# Nanobody design against a RimI-like enzyme

The target was the ribosomal protein S18 acetylase RimI-like enzyme.

Target sequence: MSLHIRRATLDDVDALSAIAIATYIETWGDSYPPQDLHRFLQDHYGAEPQRAELSDPRSAVWLLLEGETVVGYLAAGANTLPHAEAREGDIELKRLYILASHQNGGNGARLMDAFMAWLDQPQRRTLWVGVWEENFGAQRFYARYGCSKAGEYDFIVGDSRDREFILRRP

Starting nanobody, numbered sequentially along the chain: QVQLVESGGGMVQPGGSLRLSCAASGFTSSILAMSWVRRAPGKGPEWVSTIRRRNGKTNYADSVKGRFTISRDNAKNTLYLQMNSLKPEDTALYYCAAGEPEFRFDHWGQGTQVTVSS

Predicted complex (target, then binder):
């Protein structure tokens, strides 16, 4: 089965919800009591939040597929990171997740390349990314695309992360 | 409904001190942290400091570390920011904010103005 990438549409709400939930559980499933995690996932990654994201003209989502099965995704939209130099029209990479079974094959770069091509059309836009201060691998990954530290903030997911860098590609 | 009301702003000389307060109400169990965020004239919001609701852990932006202290009084449901050694670049509208997991600042107050000038 071959891997391919395509832009998500409103027809993909359920598939996007499923991959977002699955990848979040793989990453954070052991960090929450089950009932807290379940409620959080429905409130933030259920069908309605994903429909809202896919309906927002400032948002863009790409799916990584193996055959007909979604195995990863990238979500971007209007910037919400707190930075004094952030401007209206700037874009934030909000999420980039791939199922553990499909990591380490350059799939993150495939999703990122598709996003970067969209980001700079018709004109170059400033990119903002939040990344945990101890996630050195992700920081190196984003640096390859021209992102560098521009600020910081406290980002809360239970007690597992408490400080993020704000990266910027002008 | 979550409500946040800031107070304690004012004008102060460089090197001076101010203490900001934020009266909070309407919190649900999903509110995990409270923060101070500031907005200088013509600029976007800049994170200043956060205190975790459950364990009281604090974090600070590098630009204020050692000069500002965040604290809270759970009995009064009030957040504080003690600001010492104030500089002209600390001039901003200071907001109290509260956040849920993976959301940054879902609830905001109206802000209190701090002006540092000679």
């Amino acid at each position: 089965m071959s891997l391919h990438i395509r832009r998500a549409t409103l027809d993909d709400v359920d598939a996007l919800s499923a991959i977002a939930i699955a990848t979040y559980i793989e990453t954070w499933g052991d960090s929450y009591p089950p009932q807290d995690l379940h409620r959080f996932l429905q409130d933030h990654y259920g069908a309605e939040p994903q429909r809202a994201e896919l309906s927002d003209p400032r948002s863009a989502v790409w799916l990584l597929l193996e055959g007909e099965t979604v195995v990863g995704y990238l979500a971007a939209g209007a910037n919400t990171l707190p930075h004094a130099e952030a401007r209206e029209g700037d874009i934030e990479l909000k999420r980039l997740y791939i199922l553990a079974s499909h990591q380490n094959g350059g799939n993150g770069a495939r999703l990122m390349d598709a996003f970067m091509a969209w980001l700079d059309q018709p004109q170059r836009r400033t990119l903002w990314v939040g990344v945990w201060e101890e996630n050195f691998g992700a920081q190196r990954f984003y640096a390859r695309y021209g992102c560098s530290k521009a600020g910081e903030y406290d980002f809360i997911v239970g007690d597992s992360r408490d400080r993020e860098f704000i990266l910027r590609r002008p | 409904q979550v409500q946040l009301v800031e107070s304690g702003g004012g004008m102060v000389q460089p090197g001076g001190s101010l203490r900001l307060s934020c009266a909070a109400s309407g919190f649900t169990s999903s509110i995990l942290a409270m923060s101070w965020v500031r907005r200088a004239p013509g600029k976007g919001p800049e994170w200043v400091s956060t205190i975790r609701r459950r364990n009281g852990k604090t974090n600070y932006a590098d630009s204020v570390k050692g000069r500002f202290t965040i604290s809270r009084d759970n009995a009064k449901n009030t957040l504080y920011l003690q600001m010492n050694s104030l500089k002209p670049e600390d001039t901003a509208l200071y907001y109290c904010a509260a956040g849920e997991p993976e959301f940054r600042f879902d609830h905001w107050g109206q802000g209190t103005q701090v002006t540092v000038s000679s």

All structures and binding outcomes here are computer predictions, not measurements.

## 1. G99Q

G99Q, in CDR3, was predicted to be strongly deleterious. The glycine had made no stable target contact, and with glutamine the binder could not be placed reliably, so contacts offered no explanation. The starting nanobody remained the parent sequence.

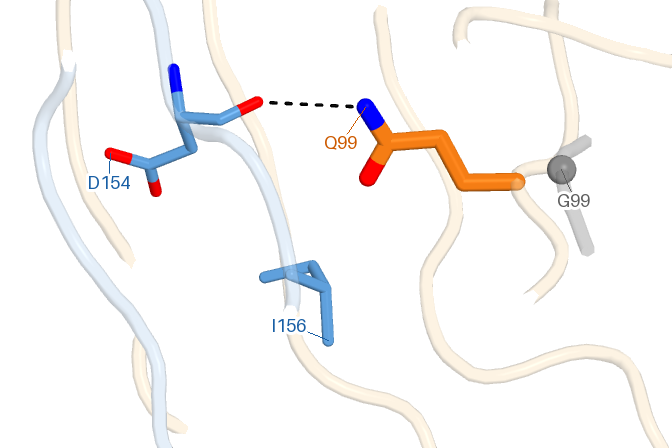
G99Q near target Asp154 and Ile156, with the old side chain gray, the new one orange and target residues blue. In every panel, a dashed line is a polar contact in that particular model; some don't hold up in repeat predictions, and the text doesn't count them.

## 2. G99Q+P101Y+F105Y

The predicted effect of G99Q+P101Y+F105Y, all in CDR3, was large and positive. Unlike glycine, Gln99 lay against target Phe155 and Ile156 and hydrogen-bonded to the Ile156 backbone. Tyr101 kept the proline's contact with target Phe40 and added Tyr32 and Asp36. Tyr105 retained the phenylalanine's contact with target Pro82 and also reached Tyr153. Elsewhere, binder Ser29 gained a hydrogen bond to target Asp36, while a few framework and CDR2 contacts disappeared.

Since G99Q alone had been unfavorable, the glutamine may have needed one or both tyrosines, but no single change could be credited. All three were carried forward as the new parent sequence.

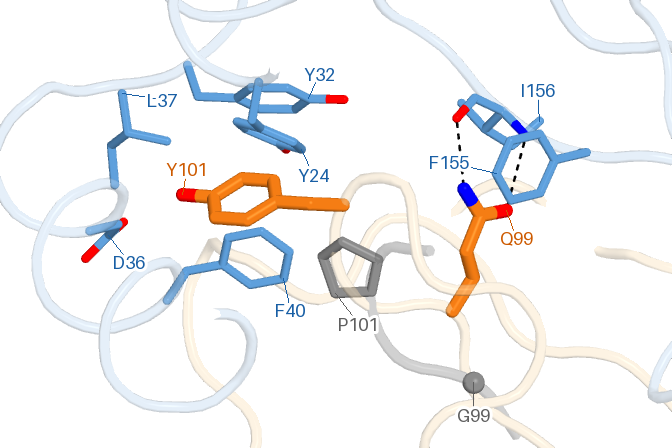
P101Y and G99Q among target residues including Tyr32, Asp36, Phe40, Phe155 and Ile156.

## 3. Q99F

Q99F had a strongly negative predicted effect. Binder Gln99 had combined packing against target Phe155 and Ile156 with a hydrogen bond to the backbone. A phenyl ring is bulkier and cannot form that bond, which may explain why no reliable complex emerged.

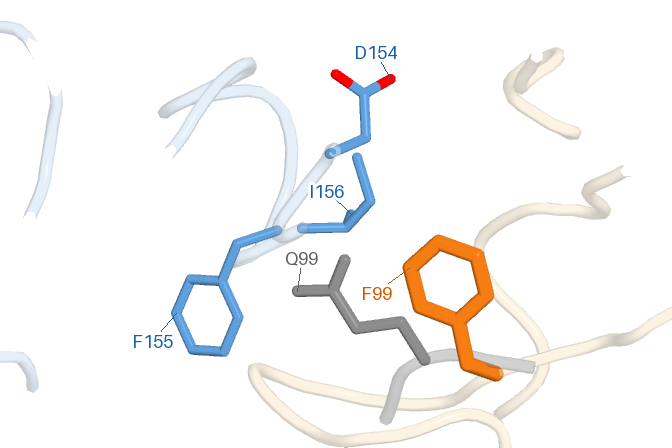
Q99F beside target Asp154, Phe155 and Ile156.

## 4. S29T+L32D+E100D

The candidate S29T+L32D+E100D was predicted to be highly deleterious. In the parent sequence, CDR1 Ser29 hydrogen-bonded to target Asp36, CDR1 Leu32 touched target Ile156, and CDR3 Glu100 rested on target Phe40. The candidate had no dependable binding geometry. Placing a charged aspartate beside a hydrophobic isoleucine was one plausible cost, although the changes were not separated.

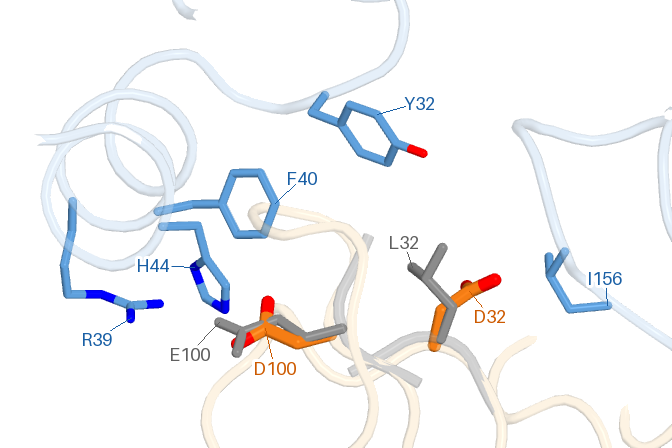
L32D and E100D overlaid on the parent pose, with target Tyr32, Arg39, Phe40, His44 and Ile156.

## 5. S29D+L32F+E102D

For S29D+L32F+E102D, the predicted effect was negative. Binder Asp29 lost the serine's hydrogen bond to target Asp36, perhaps through charge repulsion, while binder Phe32 kept target Ile156 and added Tyr32. In CDR3, Glu102 had hydrogen-bonded to target Tyr24 and Tyr32 and packed against Trp28, Tyr32 and Phe155. Aspartate, one carbon shorter, reached only Phe155. These losses may have outweighed the added packing.

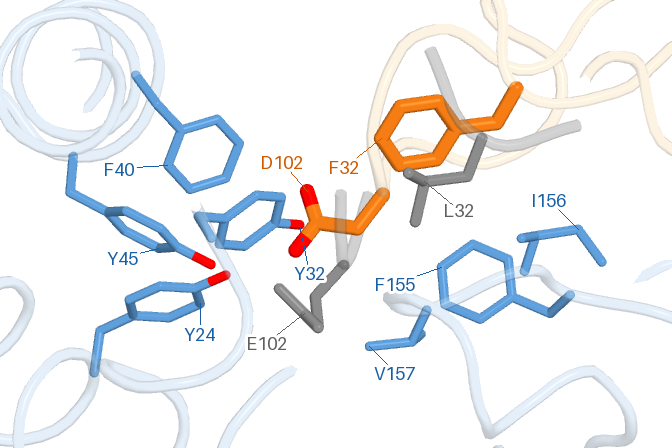
E102D and L32F with target residues including Tyr24, Tyr32, Phe155 and Ile156.

## 6. R52L

In CDR2, R52L was predicted to be very deleterious. Binder Arg52 had lain along target Ile156 and hydrogen-bonded to the backbone of Asp159. With leucine, the model found no convincing arrangement. Leucine is greasy but lacks arginine's reach and hydrogen-bond donors, which this target loop probably favored.

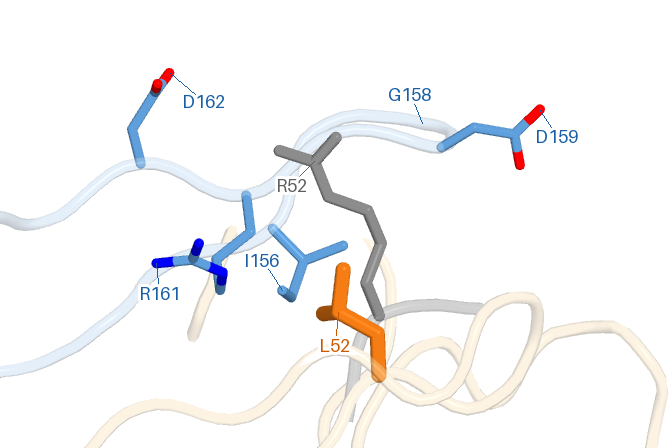
R52L near target Ile156, Gly158, Asp159, Arg161 and Asp162.

## 7. K57A

A large negative effect was predicted for K57A, also in CDR2. The lysine had formed a salt bridge with target Asp162, and with alanine the binder's placement became uncertain. This suggested that charge pairing with the acidic loop helped position the nanobody.

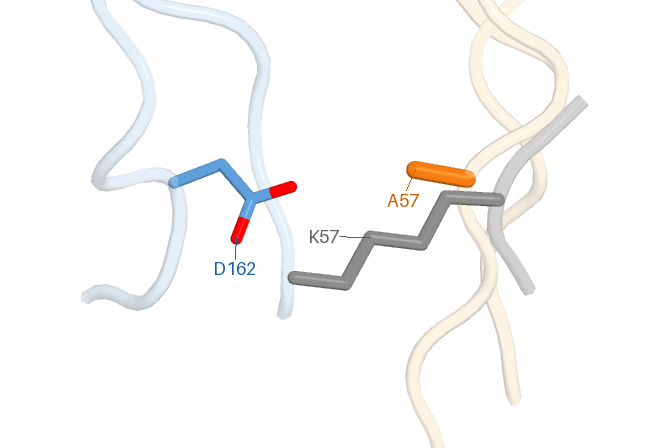
K57A beside target Asp162.

## 8. Q99N

Q99N was predicted to be strongly deleterious. Binder Asn99 still touched target Ile156, but lost the glutamine's hydrogen bond to that backbone and its packing against Phe155. Binder Tyr101 and Glu102 also parted from target Tyr32 and Trp28, respectively, although some packing appeared elsewhere. The same amide on a shorter side chain apparently could not reach its partner.

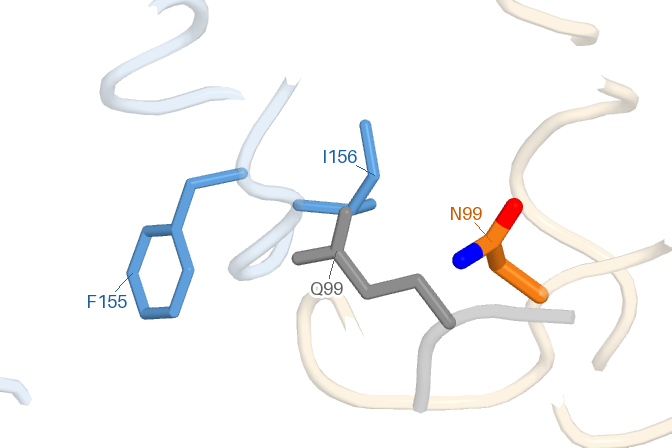
Q99N with target Phe155 and Ile156.

## 9. R104E

The CDR3 charge reversal R104E had a sharply negative predicted effect. Arginine had formed salt bridges with target Glu92 and Glu164, hydrogen-bonded to Thr80 and Tyr153, and packed against Leu81, Tyr153 and Phe155. The candidate adopted a different pose, in which binder Glu104 touched only target Gly106. Repulsion from the two target glutamates was a likely cause.

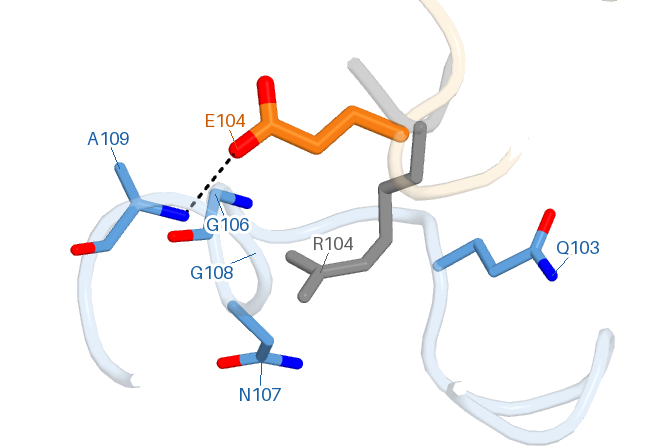
R104E with target Gln103, Gly106, Asn107, Gly108 and Ala109.

## 10. K57Y

The prediction for K57Y was strongly negative. Tyrosine removed the lysine's salt bridge to target Asp162, and no trustworthy complex was obtained. A small and a large neutral residue had now fared alike here, pointing to positive charge as the useful property.

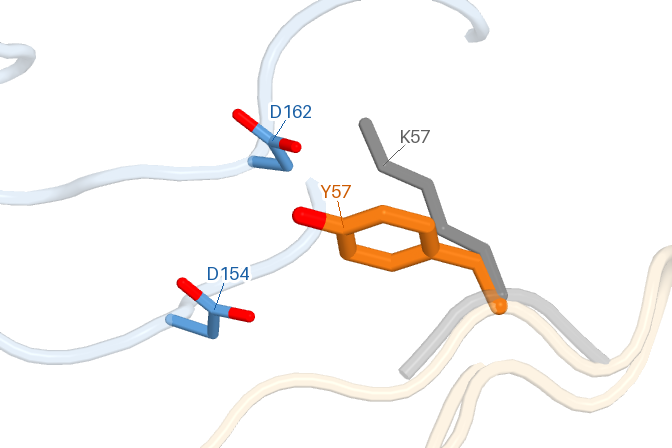
K57Y near target Asp154 and Asp162.

## 11. S29G+F103P+Y105L

Together, S29G+F103P+Y105L were predicted to be highly deleterious. Binder Ser29 had bonded to target Asp36, binder Phe103 had nestled against target Phe40, His44 and Tyr45, and binder Tyr105 had contacted target Pro82 and Tyr153. The candidate could not be positioned with confidence. Losing two aromatic rings, or constraining CDR3 with proline, could have contributed.

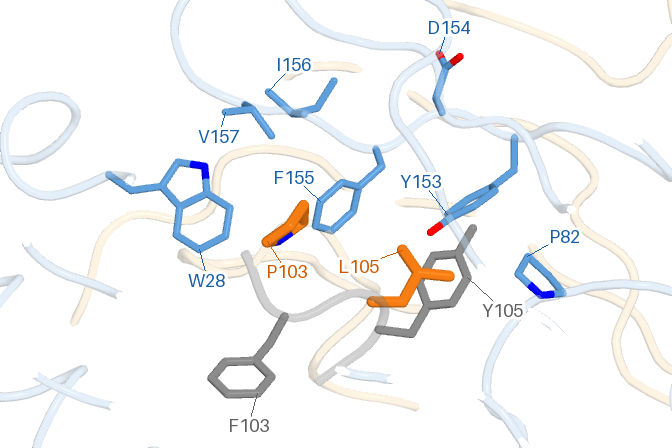
F103P and Y105L overlaid on the parent pose, with target residues including Trp28, Pro82, Tyr153 and Phe155.

## 12. S30Q

S30Q, in CDR1, had a large negative predicted effect. Neither residue made a lasting target contact. Hydrogen bonds from binder Ser29 to target Asp36 and from binder Asp106 to target His44 disappeared, suggesting an indirect effect on the loops, but the contacts did not reveal its cause.

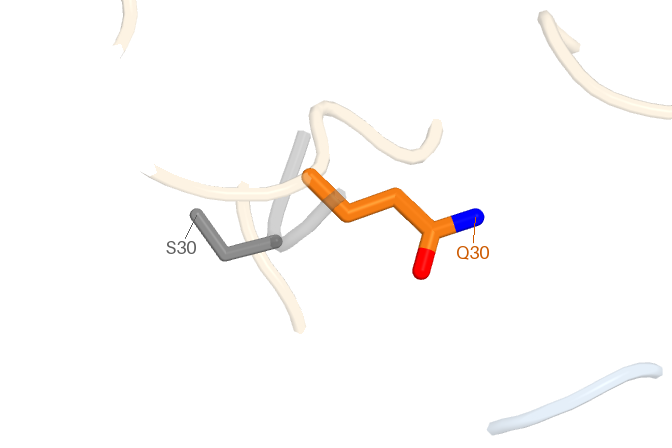
S30Q, with no target residue close enough to be drawn.

## 13. T28I

T28I, in CDR1, was predicted to be beneficial. Neither threonine nor isoleucine contacted the target consistently, so the contacts did not explain the gain. The change joined G99Q+P101Y+F105Y in the new parent sequence.

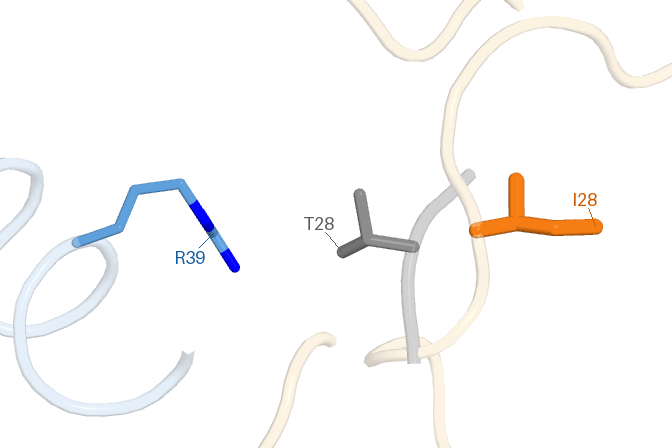
T28I with target Arg39.

## 14. Q99I

The predicted effect of Q99I was strongly negative. Binder Ile99 kept the glutamine's packing against target Ile156, but neither the hydrogen bond nor the Phe155 contact. The pose shifted, binder Arg52 moved from target Ile156 toward Ser160 and Arg161, and binder Lys57 lost its salt bridge. As with phenylalanine, hydrophobicity seemed a poor substitute for a well-placed amide.

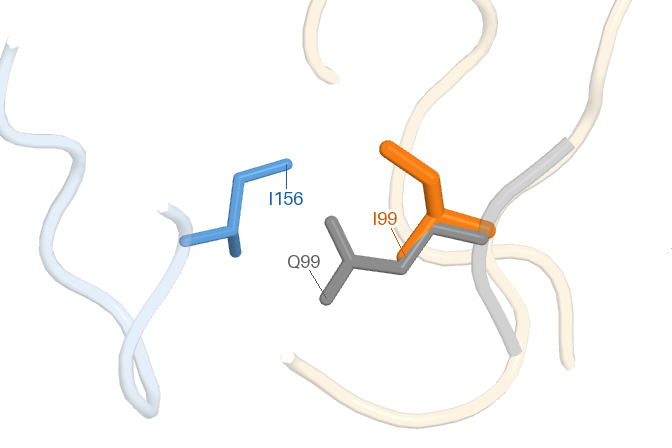
Q99I beside target Ile156.

## 15. L32W

L32W was predicted to be very deleterious. Leucine had contacted target Ile156, and tryptophan added Tyr32 and Val157. Although other contacts also appeared, binder Tyr101 lost its packing against target Asp36, and binder Glu102 its packing against target Tyr32. The large ring may have gained its contacts by crowding CDR3.

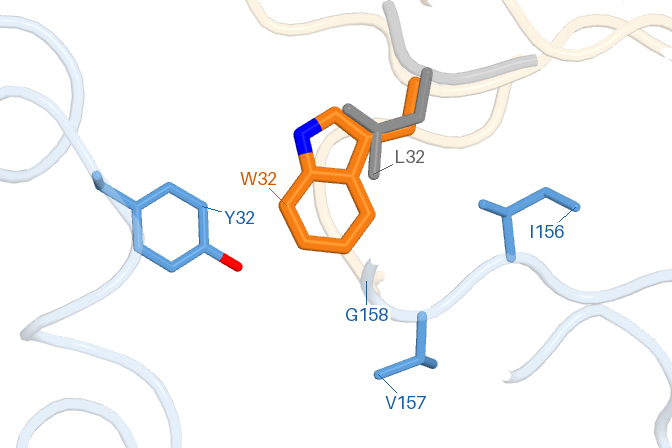
L32W among target Tyr32, Ile156, Val157 and Gly158.

## 16. R54N+E100D+Y101R

For R54N+E100D+Y101R, the predicted effect was large and negative. CDR2 Arg54 had formed a salt bridge with target Asp159, while binder Glu100 had paired with target Arg39 and touched Phe40. Their shorter replacements held no stable contacts. Binder Arg101 exchanged the tyrosine's packing for a salt bridge to target Asp43, and binder Glu102 lost its hydrogen bond to target Tyr24. The new charge pair apparently did not offset the combined losses, and the parent sequence was kept.

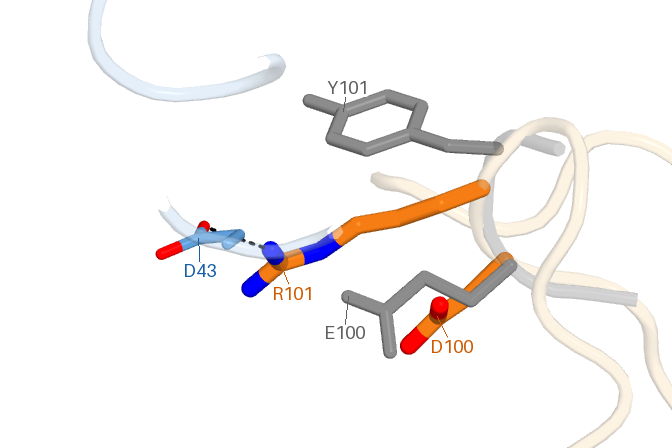
Y101R and E100D with target Asp43.

## The resulting design

The best design was candidate 13, carrying T28I+G99Q+P101Y+F105Y. It was predicted to bind far better than the starting nanobody, with a confidently modelled interface.

Final sequence: QVQLVESGGGMVQPGGSLRLSCAASGFISSILAMSWVRRAPGKGPEWVSTIRRRNGKTNYADSVKGRFTISRDNAKNTLYLQMNSLKPEDTALYYCAAQEYEFRYDHWGQGTQVTVSS

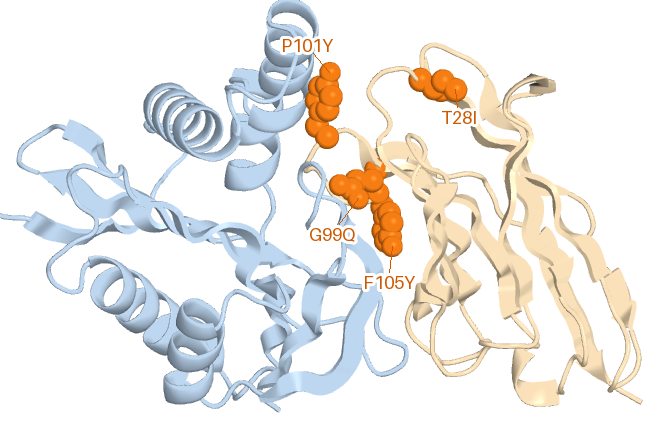
The whole final complex, with the target pale blue, the binder pale orange and side chains that differ from the start as orange spheres.

## What this target wants from a binder

The predictions favored a CDR3 that bridged the target's helical surface around Phe40 and its strand around Ile156. Binder position 99 did best with glutamine, probably because it could both pack and reach the target backbone, though it was favored only alongside Tyr101 and Tyr105. Those tyrosines and Phe103 supplied aromatic packing, while binder Glu100 and Glu102 reached polar partners. Support for these five residues came from contacts and combined changes only.

Positive charge was favored opposite the target's acidic residues: binder Arg104 at Glu92 and Glu164, binder Lys57 at Asp162, and binder Arg52 at the loop around Asp159, joined less certainly by Arg54. In CDR1, moderately sized Leu32 suited target Ile156, and binder Ile28 helped for reasons that remained unclear. Framework Gly44 and Pro45 made backbone hydrogen bonds at target His83 and Ala84, and framework Trp47 added packing, but none was varied.

The predictions argued against neutralizing or reversing those positive charges, shortening Gln99 or making it hydrophobic, and placing tryptophan at binder position 32 or glutamine at position 30. Extra contacts at one position were not enough when established ones elsewhere were lost.